# Interface edits in a nanobody designed against a YbaK domain protein

The target is a YbaK/aminoacyl-tRNA synthetase-associated domain-containing protein from Coriobacteriales: MFGKAETMALLDQAGIAYELYEHEAVFTVEQANAAGIPHPELGAKNLFLRDDKHRAYYLVCLPDEKDVSLREVQGRLGSRRLSFASDKDLRSMLGLVPGSVTPLGALNDVEHRVEVVIDQELVDAGHVTVHPCDNTATVLLATADLIALLREHGCTVRVVDL

The starting binder is a 121-residue nanobody (VHH): QVQLVESGGGMVQPGGSLRLSCAASGFTSSLYALSWVRRAPGKGPEWVSVIYWEDDSTSYADSVEGRFTISRDNAKNTLYLQMNSLKPEDTALYYCARNRGGNGFLLIKYWGQGTQVTVSS

Modelled complex:
């Protein structure tokens, strides 16, 4: 199970350049600025979704400020009707607690049931901030490195213009 | 513009119950979600619960699951937190908050003034 230490070790082993910031689990924009965390709005908004059959699961990562409905996501993915996956699914499939959702949680998806979806805007931005499976830390890394890491780990990753 | 006004706090003995309310207005987002966040004395903010307006799905922190219930009233545009089996460690200033999104609602953009809950024997 990948927690913070295991996730950071994987980044190091992969030779991925990153910046690590430590903070409170819940924080304001003012606190993020005071801690020197670059542009909190460049972080990913993370949606852990499932279809109406509870068979397809998606971990959708898009810019924090971007406004999109579940119906719009459904249309862009070509999926069945979507809803938020349960807290139980979050814990069992991704090893995450509520409030800690991150694309790096896909490292814990040993059955490869979750498709990671990365918004094209995050690729275009070049860098992204995400939690290393621990909501008291934030990692800034190249979006391409995040995608490559997940694919090297066996995750299905799709880039979509959401 | 977004406005959030909390009420319903008070003093209660351990094992008691309270119901918090949050009057919410000015929301237009399709990923609209409202949360309860609390701040205990000497501690940073702690996320308590969230409800997603689009599909009514809910989520709870481990410390409150089974004891607290988040709900809403669309006609009154009001969020509720029913708190049962209250413990001294639930003592905190409770805020209604709207997440900006990102990493599961941890970066809080909109807050109310908060309502104080005190649980003591």
């Amino acid at each position: 199970m990948f927690g913070k230490a295991e996730t950071m070790a994987l980044l190091d082993q992969a030779g991925i350049a990153y910046e690590l910031y430590e903070h409170e689990a819940v924080f304001t924009v003012e606190q993020a600025n005071a801690a020197g965390i670059p542009h909190p709005e460049l972080g990913a908004k993370n949606l852990f979704l499932r279809d109406d059959k509870h068979r397809a699961y998606y971990l959708v990562c898009l810019p924090d400020e971007k406004d999109v409905s579940l119906r719009e996501v459904q249309g862009r993915l070509g999926s069945r009707r979507l809803s938020f996956a349960s807290d139980k699914d979050l814990r069992s499939m991704l090893g995450l607690v509520p409030g800690s959702v991150t694309p790096l949680g896909a490292l814990n998806d040993v059955e490869h049931r979750v498709e990671v979806v990365i918004d094209q805007e995050l690729v275009d931005a070049g860098h992204v901030t995400v939690h290393p499976c621990d909501n008291t830390a934030t990692v800034l890394l190249a979006t391409a490195d995040l995608i490559a890491l997940l694919r090297e780990h066996g995750c299905t990753v799709r880039v979509v213009d959401l | 513009q977004v406005q959030l006004v909390e009420s319903g706090g008070g003093m209660v003995q351990p094992g008691g119950s309270l119901r918090l309310s949050c009057a919410a207005s000015g929301f237009t987002s399709s990923l609209y979600a409202l949360s309860w966040v609390r701040r205990a004395p000497g501690k940073g903010p702690e996320w308590v619960s969230v409800i997603y307006w689009e599909d009514d799905s809910t989520s709870y922190a481990d410390s409150v699951e089974g004891r607290f219930t988040i709900s809403r009233d669309n006609a009154k545009n009001t969020l509720y937190l029913q708190m049962n089996s209250l413990k001294p460690e639930d003592t905190a200033l409770y805020y209604c908050a709207r997440n900006r999104g990102g990493n599961g609602f941890l970066l809080i953009k909109y807050w109310g003034q908060g309502t104080q809950v005190t649980v003591s024997s």

Residues are numbered sequentially along each chain, without an antibody numbering scheme. All structures and all shifts in binding come from computation, not experiment.

In the starting model, the binder's CDR3 loop pairs its backbone with target F27, lies against target G99, H131 and N135, and forms salt bridges with target D64 and E65. CDR1 and CDR2 cover a largely hydrophobic patch around target L47, L70 and F84, while the framework reaches target D87, R91 and P98. Each design is made from, and compared with, the best one so far, called the template.

## CDR1 and the CDR3 loop

The first design is L31K/G102S. Binder L31, in CDR1, rests on target L47, V68, S69 and L70, while G102, in CDR3, only grazes target N46. Predicted binding is improved, and both edits enter the template. K31 has no stable partner and binder S29 loses its hydrogen bond to target D67, but binder W53 now meets target L47 and F84 and bonds to the V68 backbone. S102 contacts target V101. Removing the leucine may free the patch for the tryptophan, although the effects of the two edits cannot be separated.

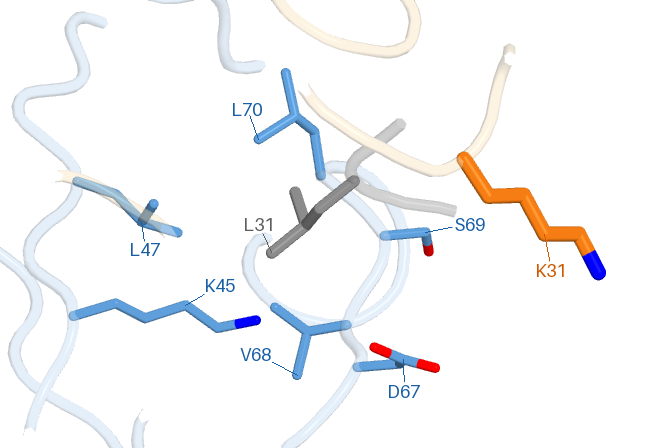
L31K, with the old side chain in gray, the new one in orange, and target residues including L47, V68, S69 and L70 in blue. Dashes in these pictures mark polar contacts in a single prediction; the text counts only contacts that most of the models share.

F105E replaces a CDR3 phenylalanine that lies against target G99. The design comes out behind in the prediction. E105 only skims target A44, N46, G99, V101 and H131. Binder N103 trades a hydrogen bond with target A44 for one with G99, and binder R100 loses its salt bridge to target E65. In this loop arrangement, the carboxylate seems to give up ring packing without finding a polar partner.

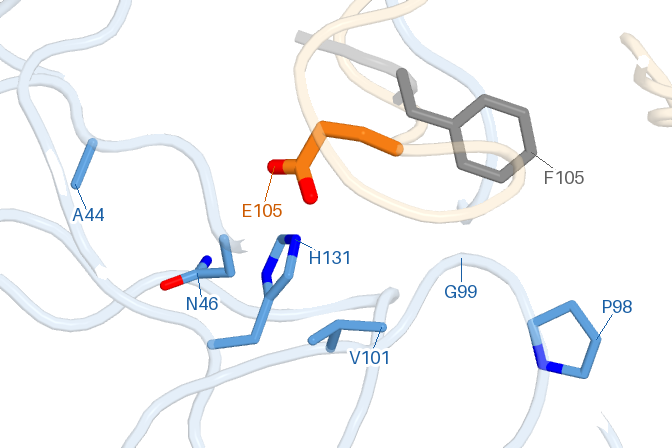
F105E among target A44, N46, G99, V101 and H131.

G101I adds a branched side chain at a CDR3 glycine in marginal contact with target K45. Predicted affinity decreases, so the template stands. I101 does settle against K45, but binder W53 loses its bond to target V68, and binder P45 and R100 lose packing with target V26 and D64, respectively. These losses may outweigh the local gain.

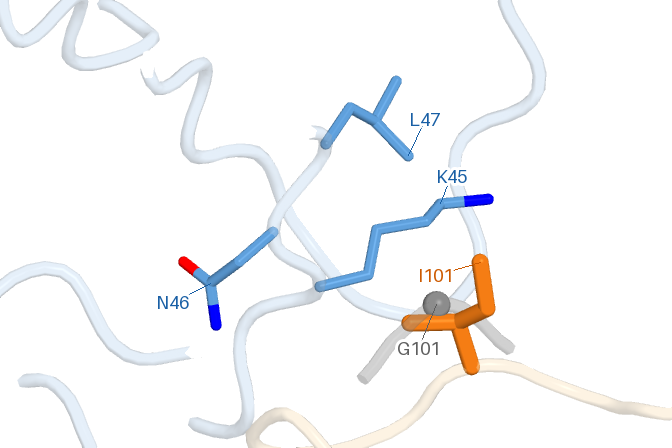
G101I beside target K45, N46 and L47.

I108V shortens a CDR3 residue that touches target V26 and pairs its backbone with target F27 and V29. Predicted binding is greatly reduced. V108 keeps only the F27 bond, and the salt bridge from binder R100 to target E65 is among the other losses. The longer side chain probably helps hold this template's loop in place.

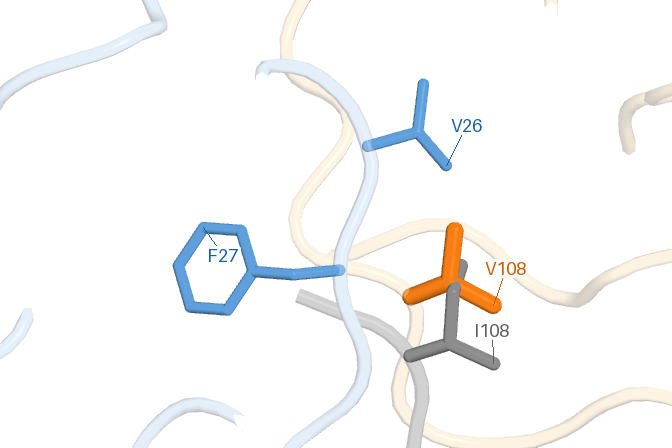
I108V next to target V26 and F27.

R100K/F105E alters the CDR3 arginine that bridges target D64 and E65, along with the phenylalanine on target G99. The pair falls behind the template in the prediction. The binder shifts, K100 retains only D64, and E105 makes glancing contact with target A44, K45 and N46. Lysine may span two carboxylates less easily than arginine, and the glutamate again appears to lack a partner.

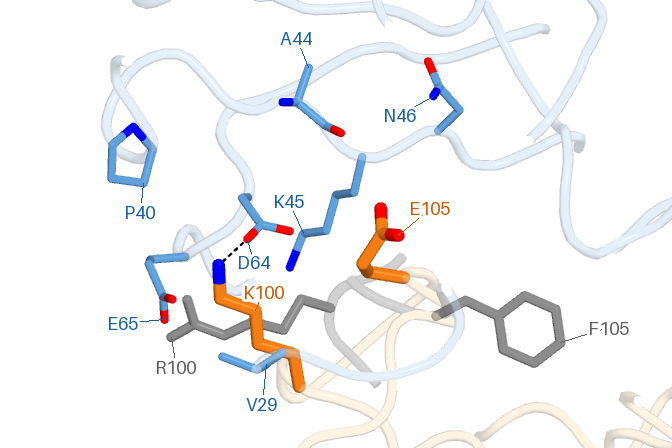
R100K/F105E with target A44, K45, N46, D64 and E65.

S102Y puts an aromatic ring in place of the CDR3 serine touching target V101. Predicted affinity decreases sharply. The binder cannot be placed reliably, so its new contacts are unknown. A plausible inference is that tyrosine is too bulky for this part of the loop.

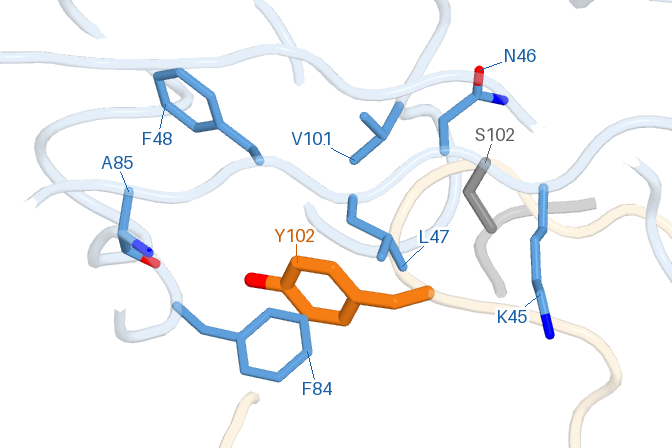
S102Y overlaid on the template's pose, near target N46, L47, F48, F84 and V101.

G101I/K109Q changes the glycine near target K45 and a CDR3 lysine that contacts target V29 and forms a salt bridge with E65. This design comes out ahead in the prediction and becomes the template. I101 lies against K45, and Q109 keeps V29 without the salt bridge. Binder D55, Y60 and R100 gain contacts with target L70, D87 and V29, respectively. Since G101I alone falls behind on the same template, K109Q makes the difference when I101 is present, perhaps by removing a positive charge that competes with binder R100 for E65.

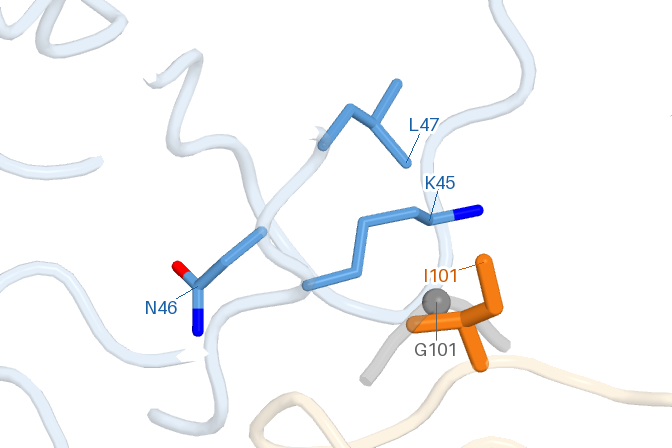
The G101I edit of G101I/K109Q, with target K45, N46 and L47.

## CDR2 and the middle of CDR3

E54D/G104Y edits both loops. Binder E54, in CDR2, touches target S69 and L70 and hydrogen-bonds to the L70 and R71 backbone, while G104, in CDR3, makes backbone bonds with target A44 and V101. Predicted binding is much reduced. The pose moves, D54 reaches only L70, and Y104 exchanges its backbone bonds for contact with target V26, A32, I37 and H131. Glycine may allow a close approach or a backbone shape that the ring's packing cannot replace, though the shorter acid could also contribute.

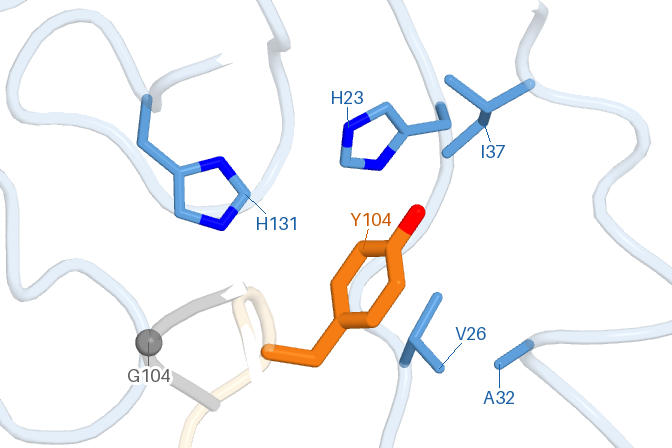
G104Y with target V26, A32, I37 and H131, the old binder overlaid on the new pose.

S102K/G104Q replaces the same glycine and the serine that now hydrogen-bonds to target D64. The prediction puts this design far behind. K102 touches D64 without forming a salt bridge, and Q104 touches target V101 but makes neither backbone bond. Long side chains at one or both positions probably lift the loop away from its partners.

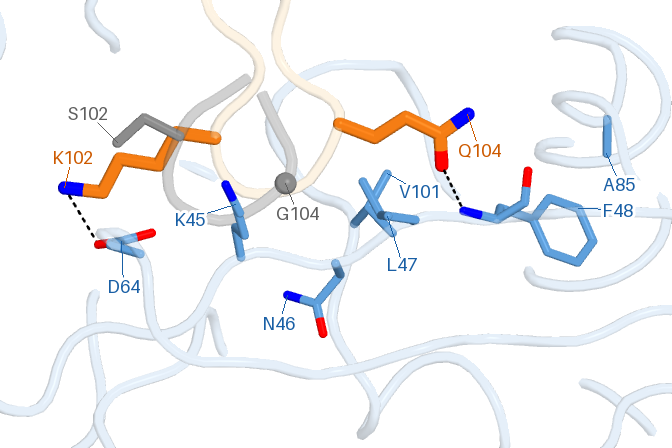
S102K/G104Q with target K45, N46, D64 and V101, the old binder overlaid on the new pose.

G104P/Q109A changes the glycine bonded to target A44 and V101 and trims the glutamine on target V29. There is a large decrease in predicted affinity, and no dependable pose emerges. Proline restricts the backbone and has no amide hydrogen to donate, which would suit this position poorly, but the alanine's share is unknown.

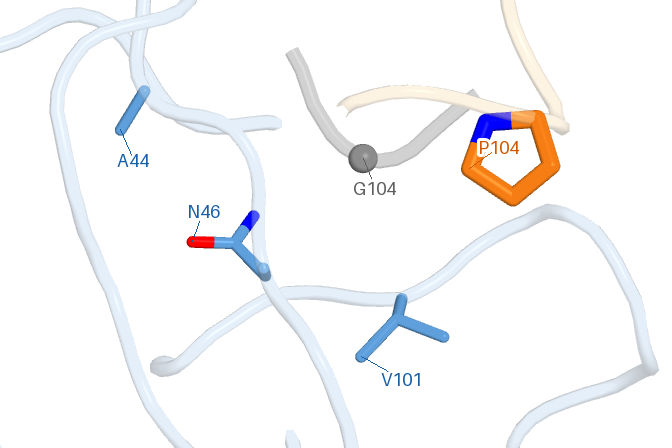
G104P superposed on the template's pose, with target A44, N46 and V101.

In D55L/F105N, the original CDR2 aspartate contacts target L70 and S83 and bonds to the F84 backbone. Binder F105, in the current template, sits against target V26, S100, H131 and N135. Predicted binding is strongly reduced. The modelled complex is too uncertain to show why, though losing either the aspartate's hydrogen bond or the ring's packing could matter.

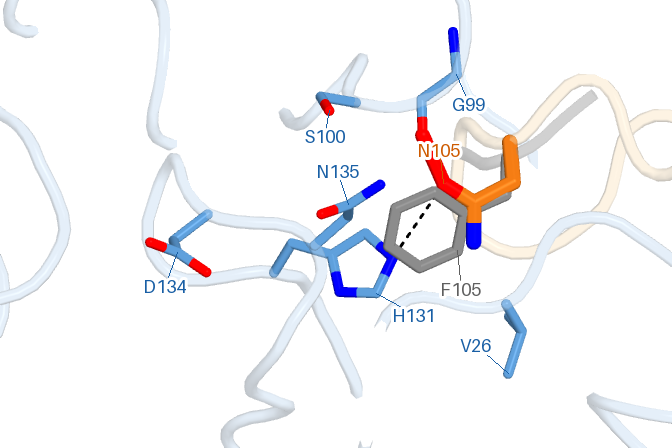
F105N with target V26, S100, H131 and N135.

G104T/L107Y puts a branched residue at the glycine bonded to target A44 and V101, and enlarges the CDR3 leucine that lies along target V26, F27, T28 and V29. The design comes out far behind in the prediction, with no well-defined binding mode. Either larger side chain might crowd a closely fitted stretch.

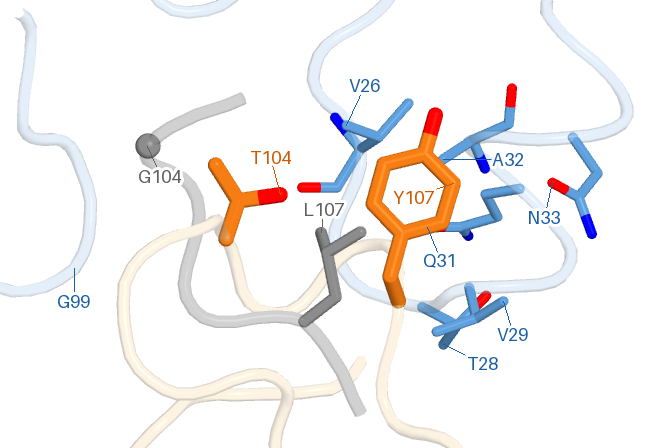
G104T/L107Y placed on the template's pose, near target V26, T28, V29, A32 and G99.

S59D/L107Y combines the same leucine edit with a change to the CDR2 serine that hydrogen-bonds to target D87 and touches P98. Predicted affinity decreases steeply, and the binder's position is again uncertain. An aspartate beside D87 would be expected to repel it. L107Y is common to this design and the previous one, but each has another plausible cause of loss.

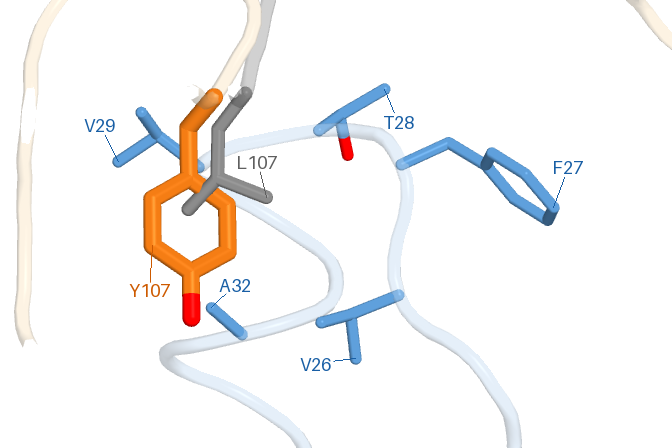
L107Y placed on the template's pose, along target V26, F27, T28, V29 and A32.

## CDR3 and the target loops around it

F105E is now made on the template carrying G101I/K109Q, where the ring contacts target V26, S100, H131 and N135. Predicted affinity increases, and the edit is kept. E105 lies against S100, H131 and N135 and hydrogen-bonds to each, while the backbone of binder N103 gains a bond to H131. The contrast with the earlier F105E designs suggests that the intervening edits move position 105 toward donors that can satisfy a carboxylate.

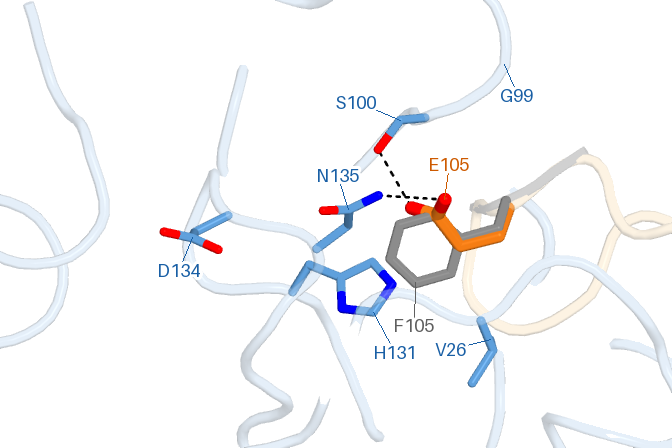
F105E with target V26, G99, S100, H131 and N135.

R100K/S102A/I108V makes conservative changes along CDR3. Binder R100 touches target V29 and pairs with E65, S102 hydrogen-bonds to target D64, and I108 contacts target F27 and T28 while bonding to the F27 and V29 backbone. Predicted binding is improved, and all three edits are retained. K100 and V108 preserve their predecessors' contacts, A102 touches D64 without the hydrogen bond, and binder E105 loses target N135. These contacts do not explain the gain, and no single edit can be credited. Valine does now keep the V29 bond that it loses on the earlier template, which may be why it is tolerated.

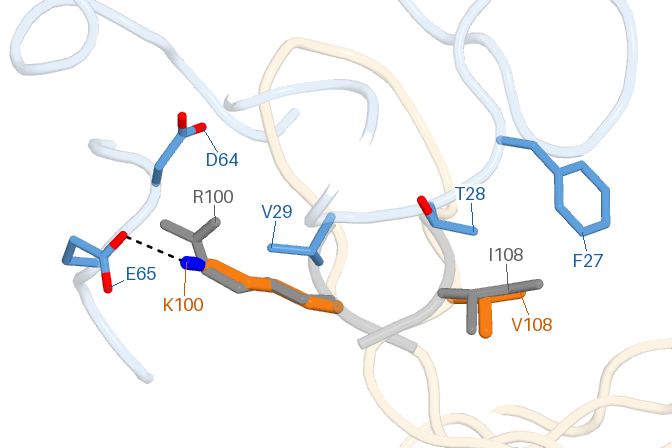
R100K and I108V with target F27, T28, V29, D64 and E65.

## The whole interface

The best design overall carries L31K/R100K/G101I/G102A/F105E/I108V/K109Q: QVQLVESGGGMVQPGGSLRLSCAASGFTSSKYALSWVRRAPGKGPEWVSVIYWEDDSTSYADSVEGRFTISRDNAKNTLYLQMNSLKPEDTALYYCARNKIANGELLVQYWGQGTQVTVSS

It comes out far ahead of the starting nanobody in the prediction, and its interface is modelled with confidence.

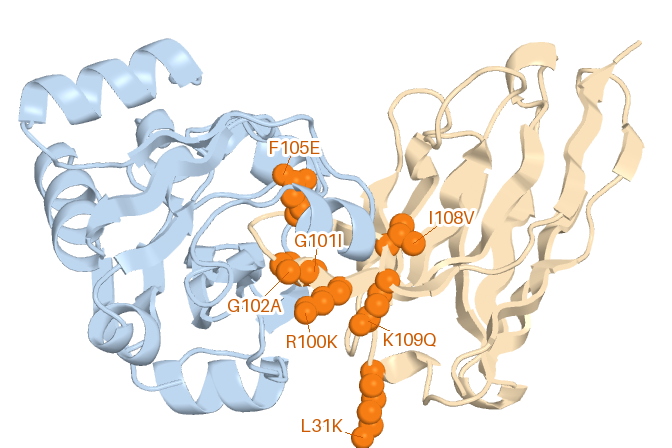
The final complex, with the target in pale blue, the binder in pale orange, and side chains that differ from the start as orange spheres.

The predictions favor a CDR3 held largely through its backbone. Binder N103 and G104 bond to target A44, G104 also to V101, binder L106 to target G99, and binder V108 to target F27 and V29. The preferred side chains are glycine at 104, a small serine or alanine at 102, leucine at 107, and a positive charge at 100 facing target E65. Isoleucine at 101 is favored together with a neutral glutamine at 109. Glutamate suits 105 when it can reach target S100 and H131, and valine suits 108 when the backbone pairing survives, so both depend on the rest of the loop.

Outside CDR3, the favored designs place binder Y52 and W53 on the hydrophobic patch around target L47 and F84, with position 31 out of contact. Binder E54 and D55 accept hydrogen bonds from the target backbone, a neutral S59 bonds to target D87, and binder D62 pairs with target R91. The predictions argue against bulk at 102 and, on evidence from combined edits only, against replacing G104, enlarging L107, shortening E54, making position 55 hydrophobic, or placing an acid beside target D87.